# Substitutions in a nanobody designed against an Alkalicoccus DUF1883 protein

The starting design was a 123-residue nanobody (VHH) modelled against a DUF1883 domain-containing protein from Alkalicoccus, of which the sequence shown may be one domain. All structures and binding effects described here were computed, and confirming them would take experiments.

Target: MAQKQLYRYLREGDTLEVDADDEVQVYLMDLTNFRKYQSSQSFFRYGGKITRSPSRIKVPKTGPWYIVVNSSEHRKKPVHYTISFI

Starting design: QVQLQESGGGLVQAGGSLRLSCTASGRTFSLNIMGWFRQAPGKDREFVAAIESIGFLADNAGSVKGRFTISRDNAKNTVYLQMNSLKPEDTAVYYCAAGRALFSTRPEGFDYWGQGTQVTVSS

Co-folded model of the target and the binder:
Amino acid sequence: MAQKQLYRYLREGDTLEVDADDEVQVYLMDLTNFRKYQSSQSFFRYGGKITRSPSRIKVPKTGPWYIVVNSSEHRKKPVHYTISFI
Amino acid sequence: QVQLQESGGGLVQAGGSLRLSCTASGRTFSLNIMGWFRQAPGKDREFVAAIESIGFLADNAGSVKGRFTISRDNAKNTVYLQMNSLKPEDTAVYYCAAGRALFSTRPEGFDYWGQGTQVTVSS
């Protein structure tokens, strides 16, 4: 799994749109849960496995967030995607 | 409007290095991502690398991972692609792209494009 992460200050009501050409995991997590995630502990996240495009993730609370993208690195074609505000 | 100007392409022997530059001008304050795509003859345009505006996330295509490095100088509105250990299969026209998306590895996620710069790697 290839993992990428963005760190952004977001506002409640902001909506992320994910458009991907195959299945991708997109998580939205605060710092506490991101650290639990990195430590393989139980964590809470918004978003999840994206199986339809476009998919939308609403920001639930104003503050700093990690946006984490996981995609397959199998021998097949890499997954391409766009993440934007709408 | 935003204009993108590439430079640094040329002819190089396999195993060599090149550094591409792309400078954005115009209304650049809204750009969140800059990156590079390439197109070899008879092939579709392929993602190479991209870097977001504050430099925390950069990504490379698997085919160039470990060999190419993207970097950004925000004071100059310039993005760089350092290409090391070049192979003949890296031969292509390299296009700079920029956009307002938070991140993208797809051509459709970029709003502005340069005219391209030729990179030719001889064996």

Numbering runs sequentially along each chain, without an antibody scheme. The binder's CDR3 lay along a target strand, with Leu102, Phe103 and Thr105 pairing their backbones with target Ile83 and Tyr81. Binder Ser104 hydrogen-bonded to target Thr82, and binder Arg106 formed a salt bridge with target Asp19. CDR2 covered the target's N-terminal strand, where Glu52 paired with target Arg8 and Asp59 with target Lys4. Framework Phe47 rested against target His80.

Each mutant was built on the best design so far and compared with it. Substitutions always refer to the binder.

## 1. p.Phe56Ile

With p.Phe56Ile in CDR2, predicted affinity was essentially unchanged. Neither the aromatic ring nor the branched chain made lasting contact with the target, which probably explains the indifference. Phe56 was retained.

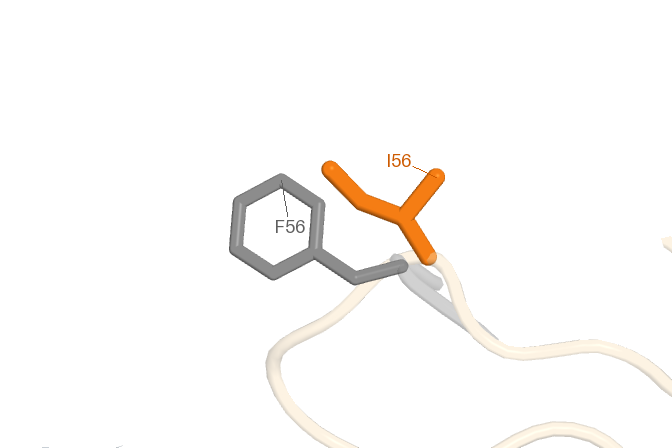
Close-up of p.Phe56Ile, with no target residue near enough to draw; close-ups show old side chains in gray, new ones in orange and target residues in blue. The close-ups each come from a single predicted structure, whose polar contacts are dashed; the text follows the consensus of the predictions, so the two can differ.

## 2. p.Leu102Thr and p.Arg106Lys

The CDR3 pair p.Leu102Thr and p.Arg106Lys ranked far lower and was dropped. No reliable binding arrangement emerged. Threonine offers less hydrophobic surface for target Ile83 and Phe85, while lysine keeps the charge that suited target Asp19 but lacks arginine's flat, hydrogen-bonding guanidinium group. Either could have been responsible.

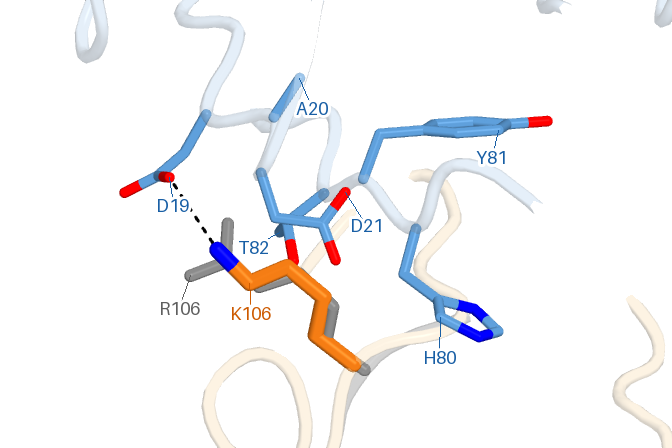
Position 106 in p.Arg106Lys, with target Asp19, Asp21, His80 and Tyr81.

## 3. p.Arg106His

Predicted affinity fell with p.Arg106His. Arginine had reached target Asp19, His80 and Tyr81; histidine met only His80, and binder Phe47 and Thr105 lost their packing against that residue. A shorter, largely neutral side chain probably could not replace the salt bridge. Arg106 stayed.

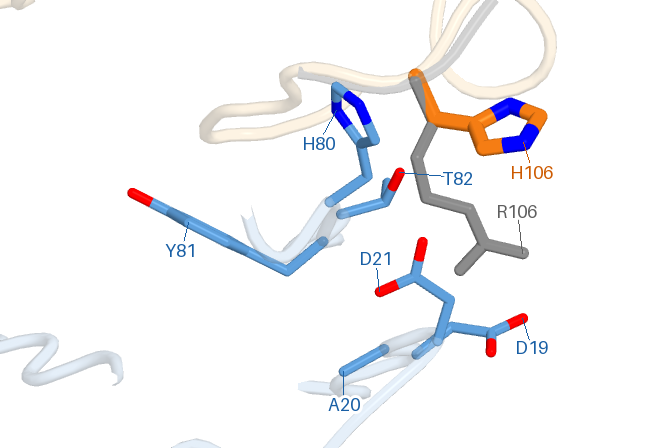
The p.Arg106His substitution beside target Asp19, His80 and Tyr81.

## 4. p.Leu102Gly and p.Thr105Ser

The mutant combining p.Leu102Gly and p.Thr105Ser ranked lower and was set aside. Both positions kept their backbone pairing, and Gly102 added a backbone hydrogen bond to target Arg8. However, glycine gave up the packing against target Ile83 and Phe85, and serine that against target Tyr81. Lost hydrophobic contact at either site may explain the fall.

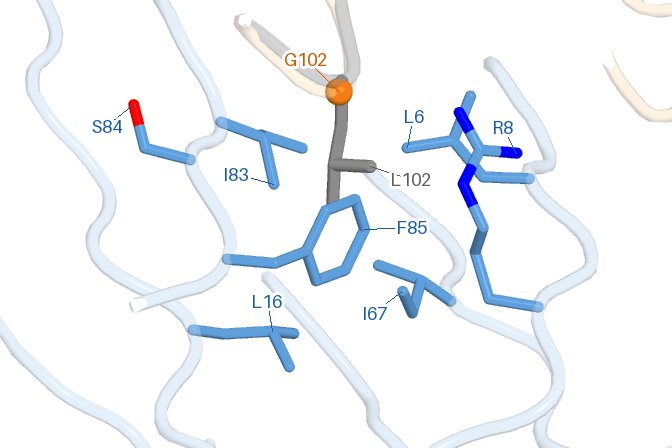
The p.Leu102Gly site among target Leu6, Arg8, Ile83 and Phe85.

## 5. p.Gly109Leu

Introducing p.Gly109Leu into CDR3 lowered predicted affinity sharply. Glycine had only grazed target Thr82, and with leucine the complex could not be modelled dependably. The loop may need glycine's small size or backbone freedom here, and Gly109 was kept.

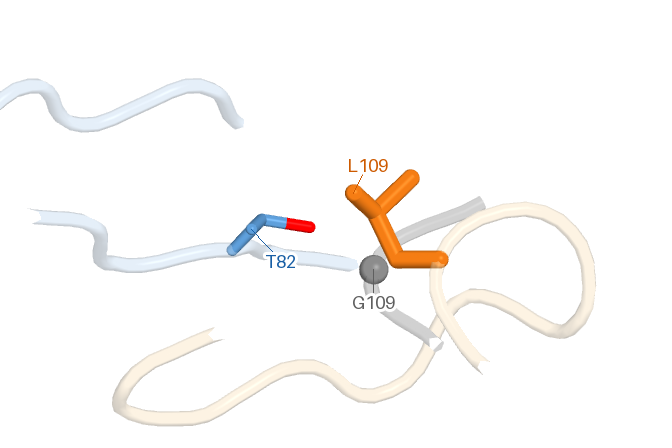
The p.Gly109Leu substitution next to target Thr82.

## 6. p.Thr105Leu

The p.Thr105Leu mutant ranked far lower and was discarded. Threonine had hydrogen-bonded to target His80 and the Tyr81 backbone, whereas the leucine mutant had no trustworthy placement. A purely nonpolar side chain seemed poorly suited to this strand edge.

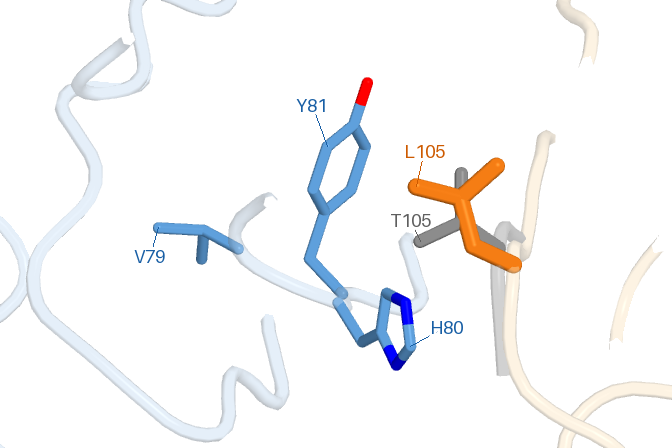
Position 105 in p.Thr105Leu, facing target Val79, His80 and Tyr81.

## 7. p.Gly55Ser

With p.Gly55Ser in CDR2, predicted affinity rose. Glycine had made no persistent contact, but serine hydrogen-bonded to the backbone of target Tyr7. Its small hydroxyl group plausibly added an attachment to the N-terminal strand without crowding it. This mutant became the best design so far.

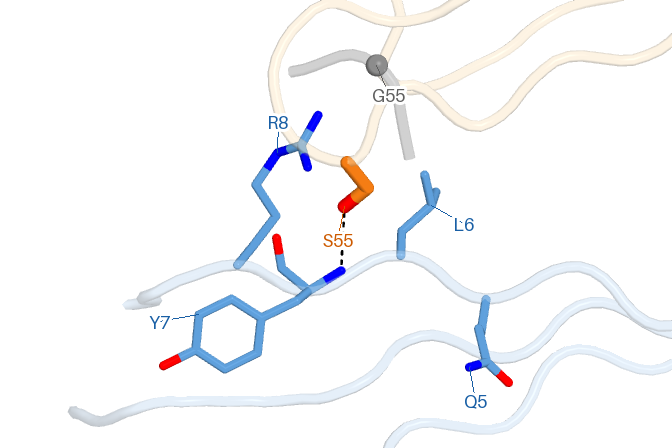
The p.Gly55Ser substitution near target Leu6, Tyr7 and Arg8, with the earlier binder overlaid on the new pose.

## 8. p.Leu102Phe

Predicted affinity fell steeply with p.Leu102Phe. In the Ser55 design, leucine nestled against target Leu6, Arg8, Ile83 and Phe85. Phenylalanine left Leu6 and reached target Leu10, Leu16 and Ile67, while binder Ser55 lost its bond to target Tyr7. The broader contacts did not explain the fall, although the ring may have disturbed CDR2's fit. Leu102 remained.

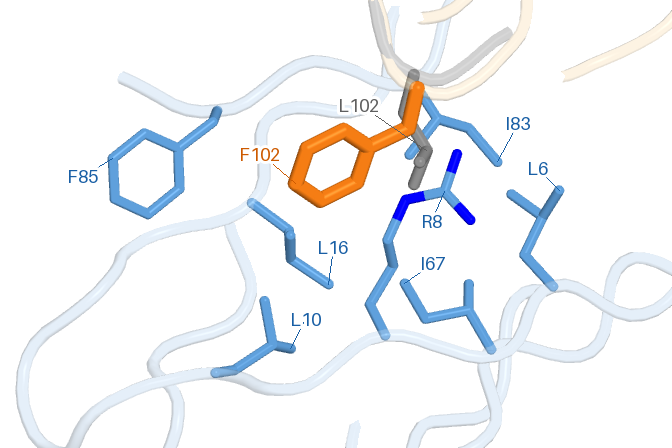
The p.Leu102Phe substitution among target Leu6, Arg8, Leu10, Leu16, Ile67, Ile83 and Phe85.

## 9. p.Gly109Lys

The p.Gly109Lys mutant ranked lower and was not kept. Lysine leaned against target Thr82, and binder Asp59 gained a hydrogen bond to target Tyr81. However, binder Phe47 and Thr105 lost interactions with target His80, as did binder Leu102 with target Arg8. As with leucine, a large side chain here may have unsettled the loop.

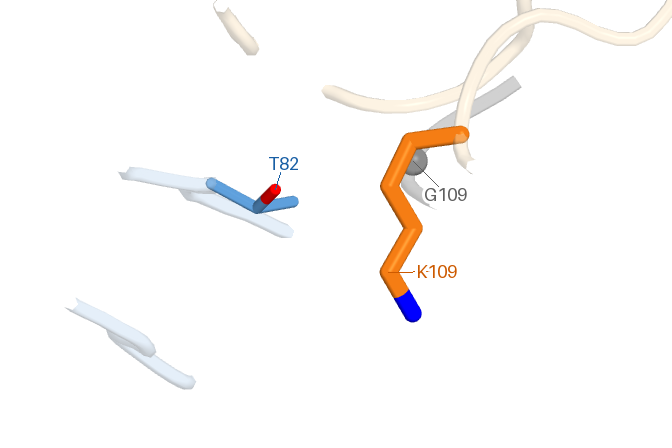
The p.Gly109Lys substitution beside target Thr82.

## 10. p.Ser104Tyr

A large fall in predicted affinity followed p.Ser104Tyr. Serine had hydrogen-bonded to target Thr82 and the Tyr81 backbone, and the mutant yielded no credible complex. Tyrosine's ring was probably too bulky to put its hydroxyl in the same place. Ser104 was retained.

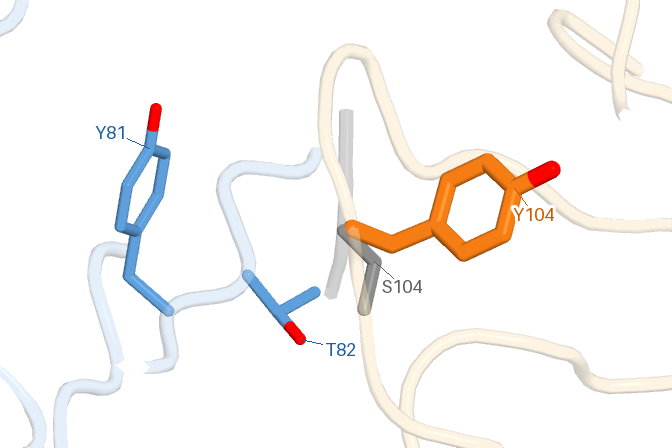
Position 104 in p.Ser104Tyr, with target Tyr81 and Thr82.

## 11. p.Leu102Asp and p.Thr105Val

Together, p.Leu102Asp and p.Thr105Val ranked far lower and were rejected. The binding mode became uncertain. Aspartate brought charge to the largely hydrophobic patch around target Ile83 and Phe85, while valine removed the hydroxyl beside target His80 and Tyr81. Their effects could not be separated.

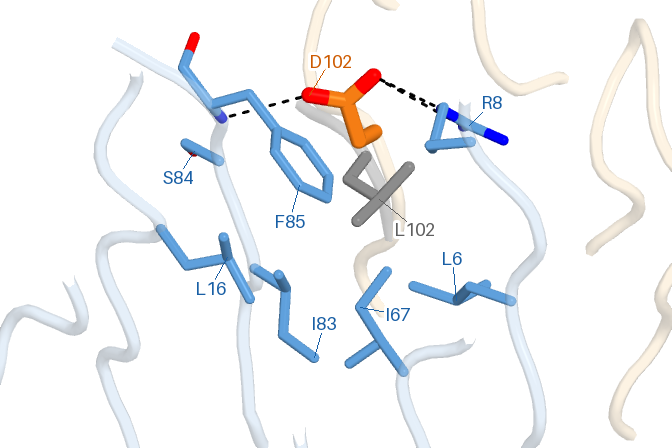
The p.Leu102Asp site with target Leu6, Arg8, Ile83 and Phe85.

## 12. p.Leu102Trp and p.Ser104Met

Combining p.Leu102Trp with p.Ser104Met greatly reduced predicted affinity, and neither was kept. The binder could not be placed reliably. Both enlarged residues lying along the target's Tyr81 to Ile83 strand, and methionine also removed serine's hydroxyl, so crowding or lost hydrogen bonds may have contributed.

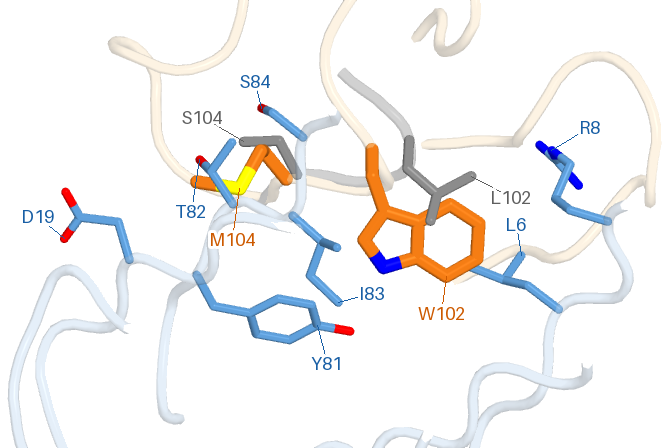
The p.Leu102Trp and p.Ser104Met mutant overlaid on the earlier design's pose, near target Leu6, Arg8, Tyr81, Thr82 and Ile83.

## 13. p.Leu57Ile and p.Phe103Leu

The mutant carrying p.Leu57Ile in CDR2 and p.Phe103Leu in CDR3 ranked higher and became the best design so far. Ile57 kept contact with target Lys4 but released Leu6. Leu103 reached both while preserving the contacts with target Tyr81 and Ile83. Binder Phe47 left target His80, and the Ser55 hydrogen bond was absent. Repacking between the loops may have helped, but neither substitution could be credited alone.

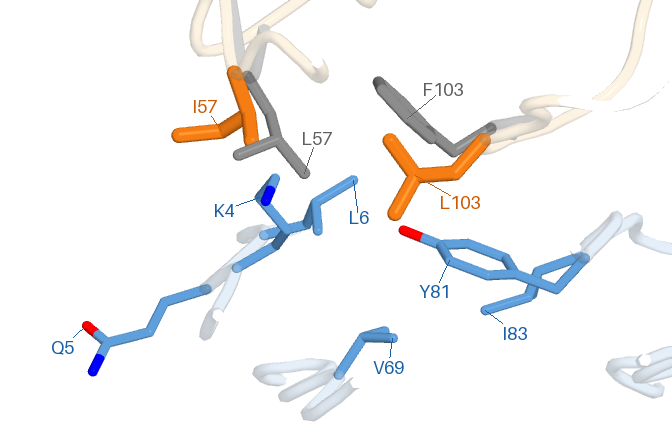
The p.Leu57Ile and p.Phe103Leu substitutions around target Lys4, Leu6, Tyr81 and Ile83.

## 14. p.Thr105Gln

Predicted affinity rose with p.Thr105Gln. Glutamine gave up threonine's hydrogen bonds to target His80 but kept those to the Tyr81 backbone, and it lay against both residues. Binder Arg106 also gained a salt bridge with target Asp21. A longer side chain that was still polar may have added packing and repositioned its neighbour. This became the best design so far.

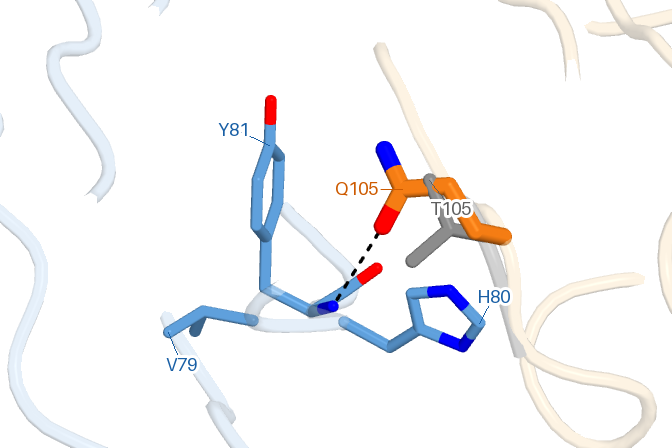
The p.Thr105Gln substitution alongside target Val79, His80 and Tyr81.

## 15. p.Ala101Tyr and p.Leu102Ile

Pairing p.Ala101Tyr with p.Leu102Ile in CDR3 gave a mutant that ranked far lower and was dropped. Its position on the target was unresolved. Alanine had only brushed target Thr82, Ile83 and Ser84, perhaps leaving no room for tyrosine. Alternatively, isoleucine's branching near the backbone may have spoiled the fit against target Ile83 and Phe85.

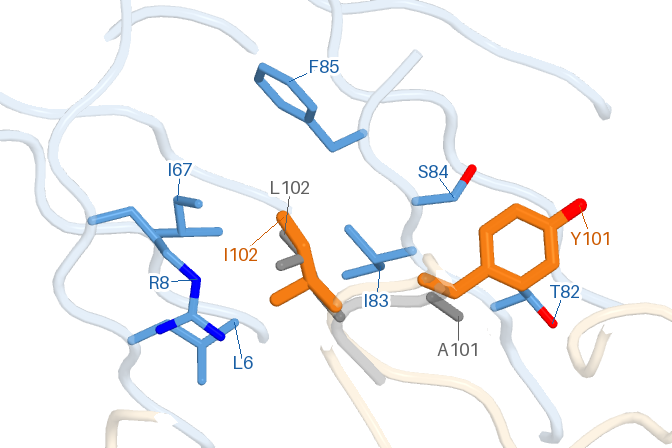
The p.Ala101Tyr and p.Leu102Ile substitutions near target Thr82, Ile83, Ser84 and Phe85.

## 16. p.Ile54Phe and p.Gln105Thr

With p.Ile54Phe in CDR2 and the reversion p.Gln105Thr, predicted affinity fell sharply. Phe54 contacted target Tyr7 as well as Arg8. Thr105 regained hydrogen bonds to target His80 but lost its packing, and binder Arg106 lost the bridge to target Asp21. Undoing the gain of mutant 14 probably explained part of the fall, and Phe54 may have added to it. Neither was kept.

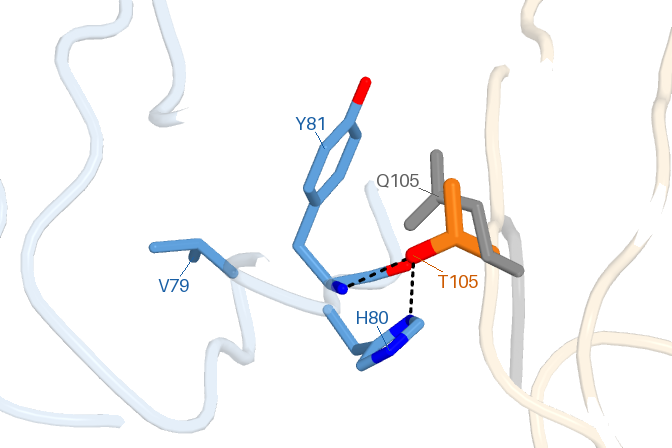
The p.Gln105Thr site with target Val79, His80 and Tyr81.

## 17. p.Ser53Asn and p.Arg106Ile

The combination of p.Ser53Asn in CDR2 and p.Arg106Ile ranked lower and was set aside. Position 53 remained at the fringe of target Arg8. Isoleucine met only target His80, losing the salt bridges to Asp19 and Asp21, and binder Ser104 and Gln105 lost hydrogen bonds to target Tyr81. Removing arginine was the likelier cause, though it was not isolated here.

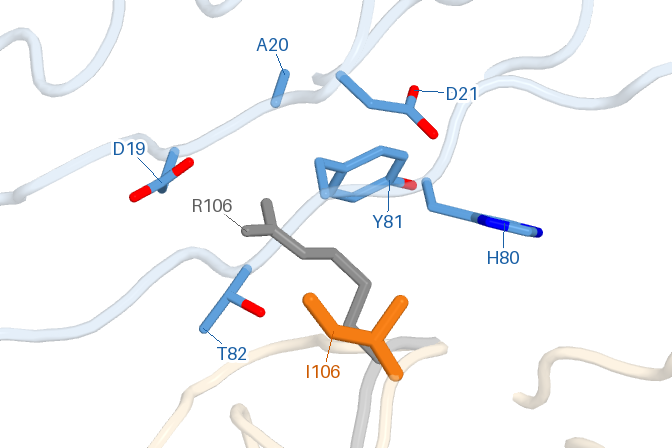
Position 106 in p.Arg106Ile, with target Asp19, Asp21, His80 and Tyr81.

## 18. p.Arg106His

Introduced into the Gln105 design, p.Arg106His lowered predicted affinity steeply. Histidine only skimmed target Asp21 and Thr82. The penalty exceeded that in mutant 3, perhaps because arginine now engaged Asp21 as well as Asp19. Arg106 was retained.

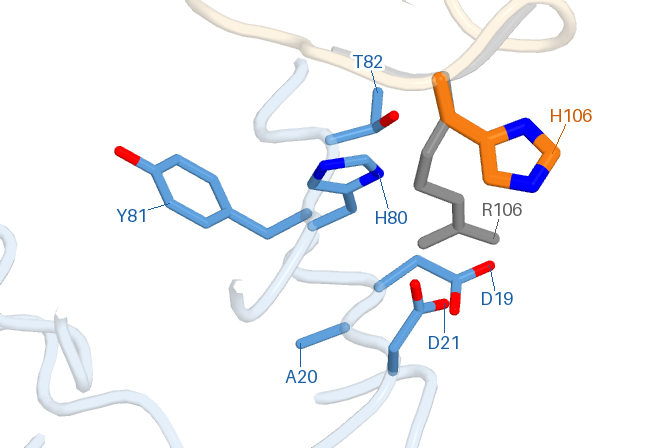
The p.Arg106His substitution near target Asp19, Asp21, His80 and Thr82.

## 19. p.Leu103Phe

The reversion p.Leu103Phe ranked about level with the best design so far, which was left unchanged. Phenylalanine kept the contacts with target Lys4, Leu6 and Ile83 but lost Tyr81, while binder Phe47 and Ile57 gained contacts with target His80 and Leu6, respectively. Either hydrophobic residue appeared acceptable, so Leu103 may not have driven the gain in mutant 13.

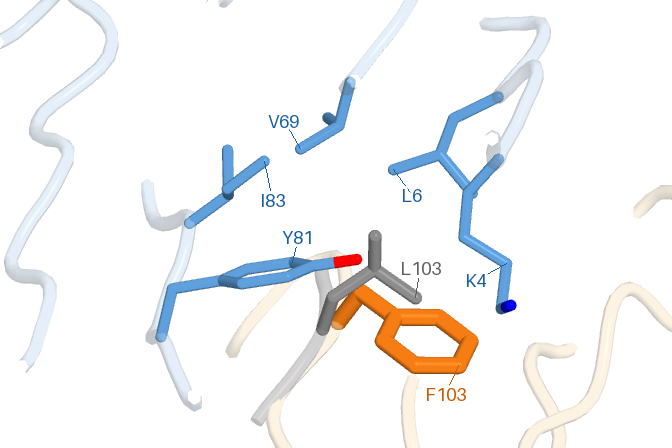
The p.Leu103Phe substitution among target Lys4, Leu6, Tyr81 and Ile83.

## Final design and what the predictions favored

The best design overall was mutant 14, carrying p.Gly55Ser, p.Leu57Ile, p.Phe103Leu and p.Thr105Gln. It ranked far higher than the starting design, and its interface was predicted with confidence.

Final design: QVQLQESGGGLVQAGGSLRLSCTASGRTFSLNIMGWFRQAPGKDREFVAAIESISFIADNAGSVKGRFTISRDNAKNTVYLQMNSLKPEDTAVYYCAAGRALLSQRPEGFDYWGQGTQVTVSS

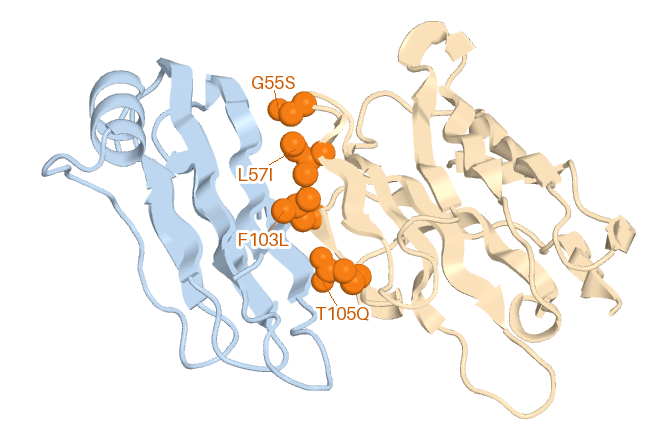
The final complex, with the target in pale blue, the binder in pale orange and side chains differing from the start as orange spheres.

The predictions favored a binder whose residues 102 to 106 followed the target strand, pairing backbones with Tyr81 and Ile83. The preferred side chains were leucine at 102 for target Ile83 and Phe85, leucine or phenylalanine at 103, and a small hydroxyl at 104 for target Thr82. Position 105 suited a polar residue, with glutamine above threonine, and 106 suited arginine reaching target Asp19 and Asp21.

In CDR2, serine was favored at 55, where it bonded to the target Tyr7 backbone in the final model. Ile54 and Ile57 supplied packing against target Arg8 and Lys4, while Glu52 and Asp59, never varied, complemented their charges.

The predictions argued against aromatic bulk at 102 or 104, leucine at 105, loss of Arg106 and large side chains at 109. Additional contacts alone did not ensure higher predicted affinity.